Student: The target is a zinc-binding protein from Shewanella.

Target sequence: MNQIINNGDLPLVYSCSGSSNVAQLANSLAIELNALGIAEMSCISGVGGNVRPLVKLAKSGRPIIAIDGCPLSCSASCLNQHNIKATHHFELTNTMNLQKRQYNQCSQTDLQSALAMIISKISD

Starting binder: MSRRERRFARRLARILRAIARAFRGASRELRVIVRALRRNFRHFRRGEGTLRQLAERFAHTGKVMSGSPDEMTRRQRRLRRRLYRASRRVLRAL

Tutor: All structures and binding outcomes here are computed predictions, not measurements.

Student: The first trial changes the binder's glutamate 29 to arginine. What happens?

Tutor: Predicted binding is about the same, so the baseline stays. Glu29, on the second helix, lies against the target's Ala116 and Ile119. Arginine keeps only Ala116, and the pose shifts. Those neighbours are nonpolar, which may explain why reversing the charge matters little.

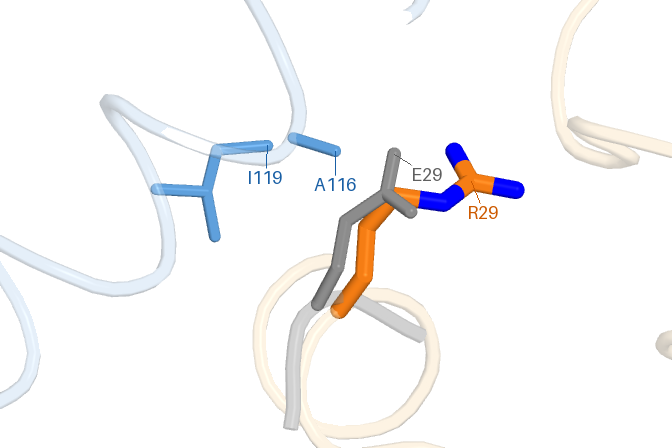
Glutamate 29 to arginine near Ala116 and Ile119, with the old side chain gray, the new one orange and target residues blue. Dashes in these pictures mark polar contacts in a single prediction; the text follows the consensus of the predictions, so the two can differ.

Student: What about alanine 36 to lysine with histidine 60 to phenylalanine?

Tutor: Expect a much weaker binder, with no reliable docked arrangement. Ala36 grazes the target's Leu36, Gly37 and Ile38, where lysine may not fit. His60, on the third helix, hydrogen-bonds to the target's Glu32, which phenylalanine cannot do. Either change could be responsible.

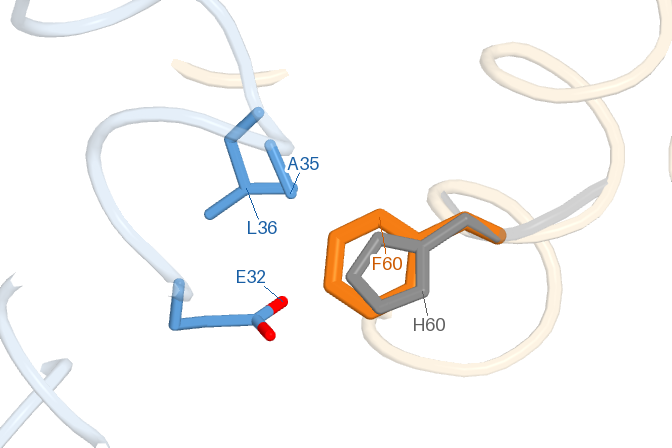
Histidine 60 to phenylalanine, overlaid on the earlier pose, with target Glu32, Ala35 and Leu36.

Student: And isoleucine 33 to valine with glutamate 48 to glutamine?

Tutor: This is expected to be a weaker binder, and its placement is uncertain. Valine shortens a side chain resting on the target's Ile119, while glutamine removes a loop charge near the target's Ile5. Their effects cannot be separated.

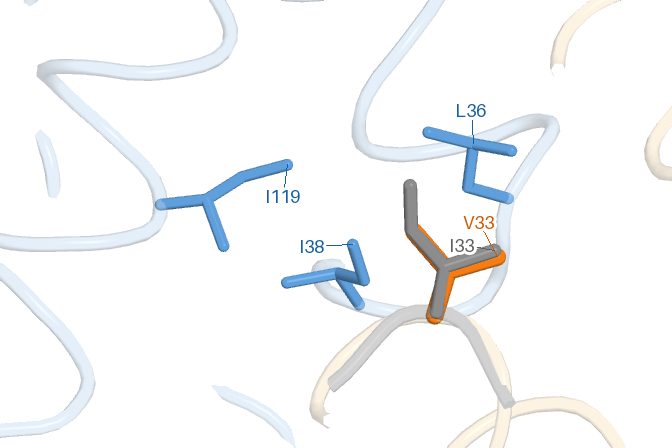
Isoleucine 33 to valine, with target Leu36, Ile38 and Ile119.

Student: How does aspartate 70 to proline fare?

Tutor: Expected binding is essentially unchanged. Neither residue at this loop position holds a steady target contact. The binder's Arg39 gains a backbone hydrogen bond to the target's Gly8, without evident benefit.

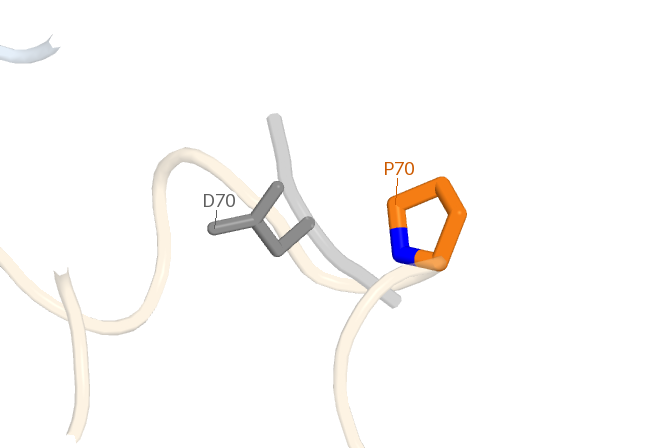
Aspartate 70 to proline, with the old binder overlaid on the new pose.

Student: Suppose we change arginine 39 to serine and asparagine 40 to arginine.

Tutor: The prediction stays level. Serine gives up Arg39's contact with the target's Leu10 and its hydrogen bond to the target's Gly37 backbone. Position 40, also on the second helix, has no lasting contact either way. The binder's Arg28 picks up the target's Ser120, so losses and gains may cancel.

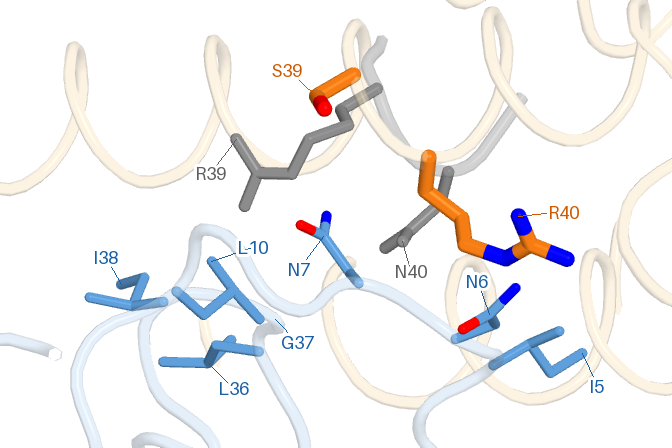
Arginine 39 to serine and asparagine 40 to arginine, near target Ile5, Asn6, Asn7, Leu10 and Leu36 through Ile38.

Student: What of glutamate 29 to aspartate with histidine 43 to phenylalanine?

Tutor: A far weaker binder is expected, with no dependable pose. The shorter aspartate may reach the target's Ala116 and Ile119 poorly. His43, late in the second helix, touches the target's Ile5, and phenylalanine would put a nonpolar ring beside the neighbouring asparagines. Either might hurt.

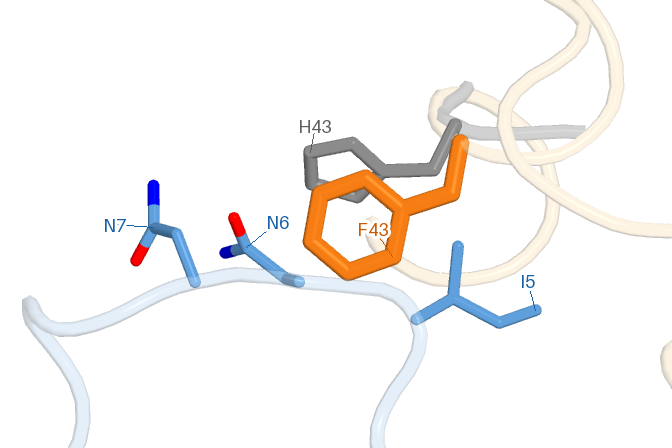
Histidine 43 to phenylalanine, overlaid on the earlier pose, with target Ile5, Asn6 and Asn7.

Student: And histidine 60 to tyrosine?

Tutor: That is expected to bind more weakly, and it docks uncertainly. Histidine fits against the target's Glu32 and Ala35 while hydrogen-bonding to the glutamate. Tyrosine's longer ring probably cannot reproduce that geometry, consistent with the earlier phenylalanine variant.

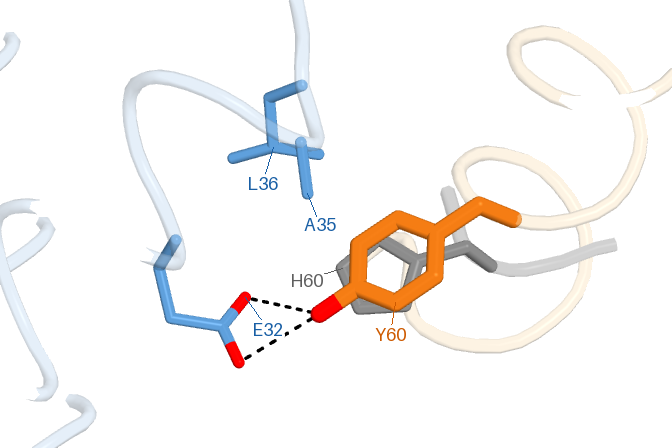
Histidine 60 to tyrosine, with target Glu32, Ala35 and Leu36.

Student: What comes of asparagine 40 to arginine with serine 68 to tyrosine?

Tutor: This is expected to be a much stronger binder, and both changes enter the baseline. Ser68, in the loop after the third helix, only brushes the target's Gln112. Tyrosine lies against Gln112 and Ala116 and hydrogen-bonds to the Gln112 backbone, using both ring and hydroxyl. Arg40 has no steady contact, though the binder's Arg28 again meets the target's Ser120. The contacts point toward tyrosine, but this pair does not isolate it.

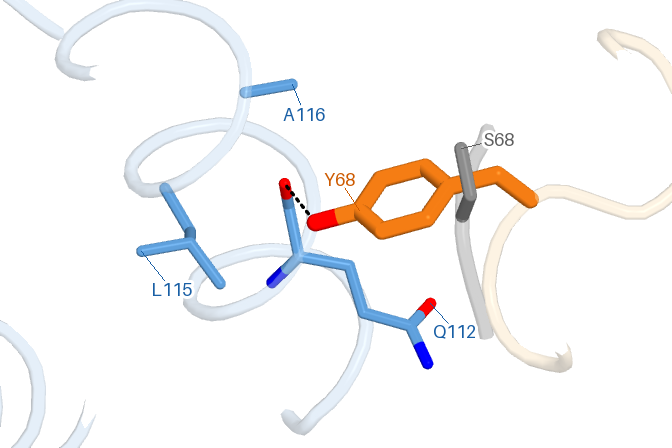
Serine 68 to tyrosine, with target Gln112, Leu115 and Ala116.

Student: Then isoleucine 33 to glutamate with tyrosine 68 to histidine?

Tutor: Predicted binding falls sharply, and no trustworthy pose emerges. Ile33 now touches the target's Leu36 and Ile119, unfriendly surroundings for a charge. Histidine may be too short for tyrosine's bond to the target's Gln112. Both could contribute.

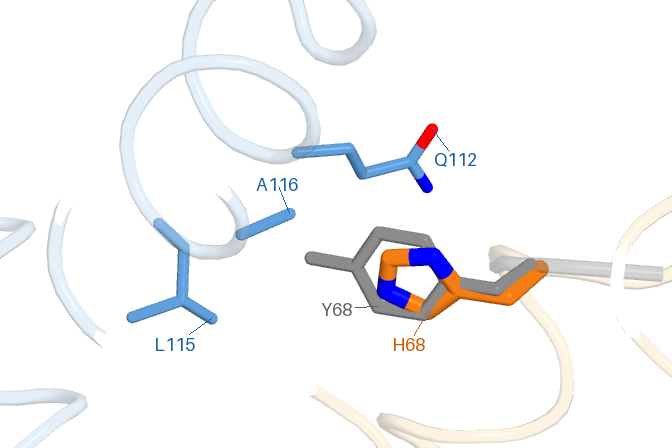
Tyrosine 68 to histidine, overlaid on the earlier pose, with target Gln112, Leu115 and Ala116.

Student: How about glutamate 29 to tyrosine with tyrosine 68 to serine?

Tutor: The expectation is a much weaker binder. Tyr29 adds the target's Leu115 to its contacts, and the binder's Arg28 bonds to the target's Ser120 backbone. However, Ser68 loses tyrosine's packing and hydrogen bond, and the binder's Ile33 leaves the target's Ile119. That fits an important role for Tyr68, although Tyr29 may itself be disruptive.

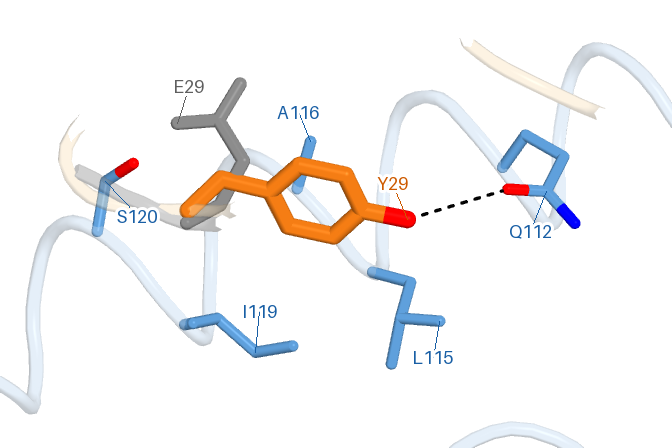
Glutamate 29 to tyrosine, with target Gln112, Leu115, Ala116, Ile119 and Ser120.

Student: What does glutamate 48 to leucine do?

Tutor: It is expected to make a far weaker binder, without a settled pose. Glu48 merely skims the target's Asn6, so its contacts do not explain the size of the loss. Perhaps this loop needs a polar, acidic residue.

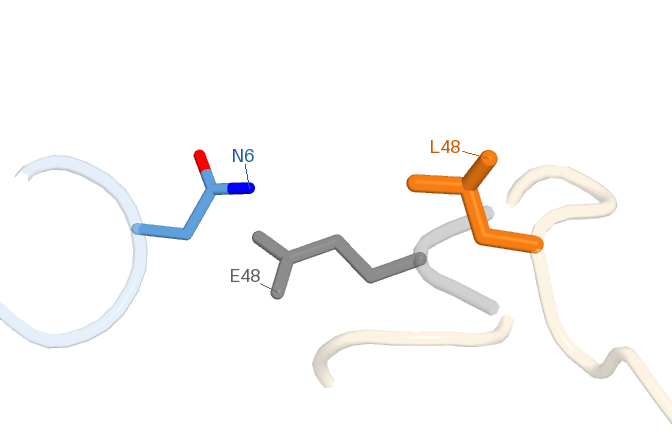
Glutamate 48 to leucine, overlaid on the earlier pose, with target Asn6.

Student: And alanine 36 to phenylalanine?

Tutor: Much weaker binding is predicted, with the docking unresolved. The small alanine faces the target's Leu36, Gly37 and Ile38, and a ring probably pushes the surfaces apart. Crowding would also fit the earlier lysine variant.

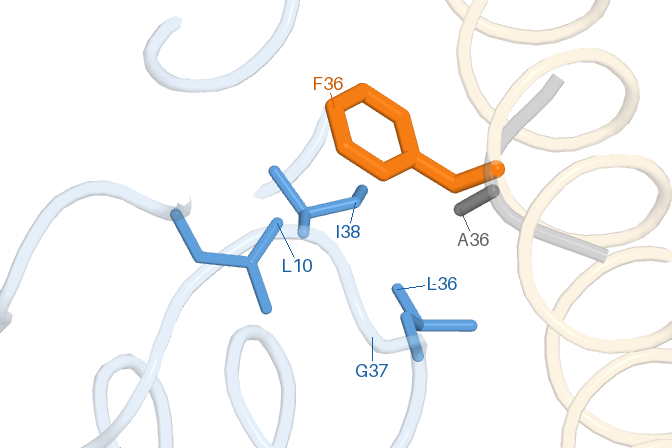
Alanine 36 to phenylalanine, with target Leu10, Leu36, Gly37 and Ile38.

Student: What happens with leucine 30 to methionine?

Tutor: The result is expected to be a stronger binder and becomes the baseline. Neither side chain at this second-helix position steadily touches the target, though the binder's Arg39 regains the target's Leu10. Flexible methionine might adjust the binder's internal packing, but the contacts leave the cause unclear.

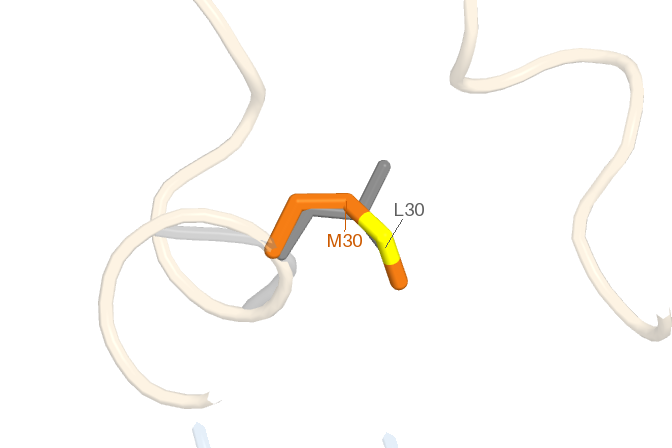
Leucine 30 to methionine in the binder.

Student: And phenylalanine 8 to leucine?

Tutor: Predicted strength holds steady, so Phe8 stays. This first-helix position has no regular target contact with either hydrophobic residue.

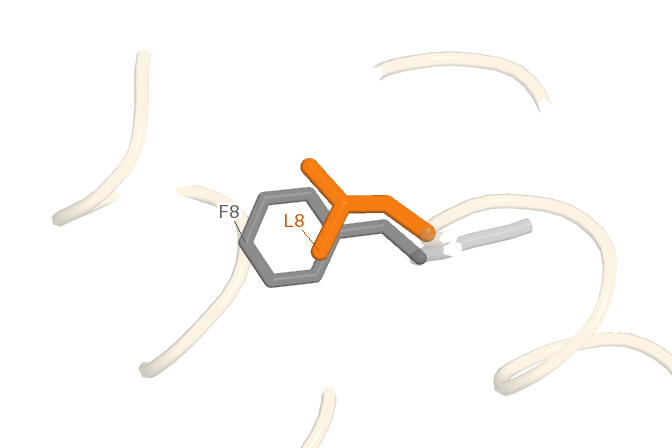
Phenylalanine 8 to leucine in the binder.

Student: What about glutamate 29 to methionine with threonine 50 to serine?

Tutor: Expect a comparable binder, so neither is kept. Methionine touches the target's Ala116 and Ile119 just as glutamate does, suggesting that length matters more than charge. Serine drops a faint loop contact with the target's Asn2, and the binder's Tyr68 loses the target's Ala116.

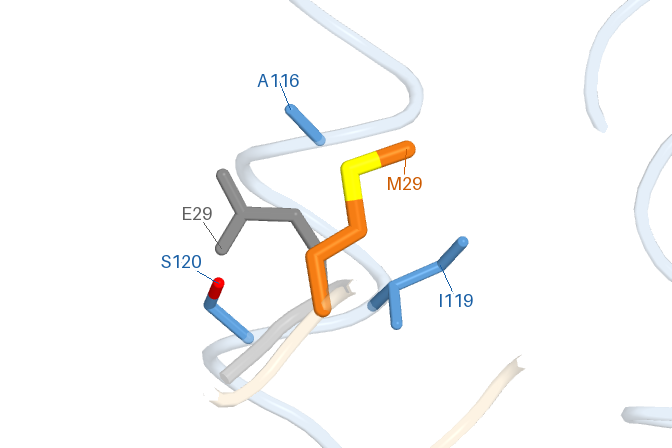
Glutamate 29 to methionine, with target Ala116, Ile119 and Ser120.

Student: How does histidine 43 to glutamine turn out?

Tutor: A stronger binder is expected, and it becomes the baseline. Histidine now hardly reaches the target's Asn6, whereas glutamine hydrogen-bonds to the Asn6 backbone and to Asn7. The binder's Arg39 also bonds to that Asn7, and its Gly49 pairs backbones with the target's Gln3. A flexible amide that both donates and accepts hydrogen bonds seems well suited to this polar loop.

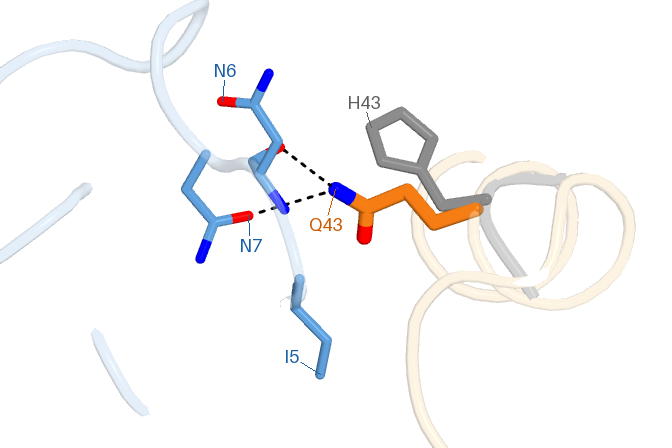
Histidine 43 to glutamine, with target Ile5, Asn6 and Asn7.

Student: Which design is best overall?

Tutor: This baseline, carrying Met30, Arg40, Gln43 and Tyr68. It is expected to be a much stronger binder than the start, with a confidently modelled interface.

Final binder: MSRRERRFARRLARILRAIARAFRGASREMRVIVRALRRRFRQFRRGEGTLRQLAERFAHTGKVMSGYPDEMTRRQRRLRRRLYRASRRVLRAL

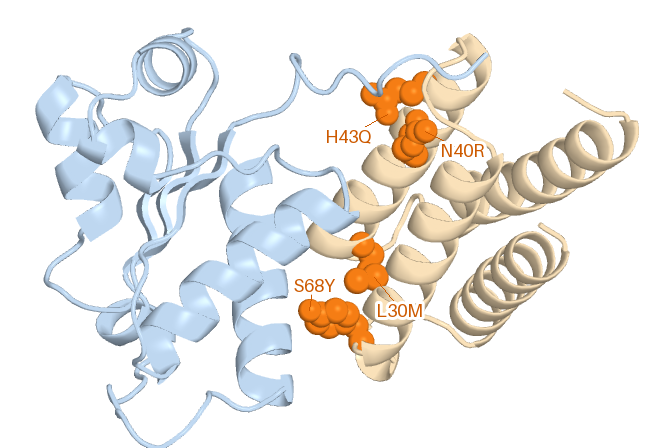
The final complex, with the target pale blue, the binder pale orange and the changed side chains as orange spheres.

Student: So what does this target want?

Tutor: The predictions favor hydrophobic packing flanked by hydrogen bonds. The binder's Val32 and Ile33 cover the target's Ile119, beside a long side chain at binder position 29. On the third helix, Thr61 and Val64 meet the target's Leu36, while Arg57 and His60 bond to the target's Ala35 backbone and Glu32, respectively. Tyr68 supplies a ring and hydroxyl at the target's Gln112.

The target's N-terminal loop suits polar partners: the binder's Gln43, Arg39 and Glu48 all bond to the target's Asn6 backbone in the final model. Arg39 also forms a salt bridge with the target's Asp9, and Arg40 rests on the target's Ile5. Met30 is favored for unclear reasons.

In the binder, the predictions argue against bulk at 36, larger rings at 60 and leucine at 48. Less certainly, since those changes come in pairs, they discourage shrinking or charging Ile33 and replacing Tyr68.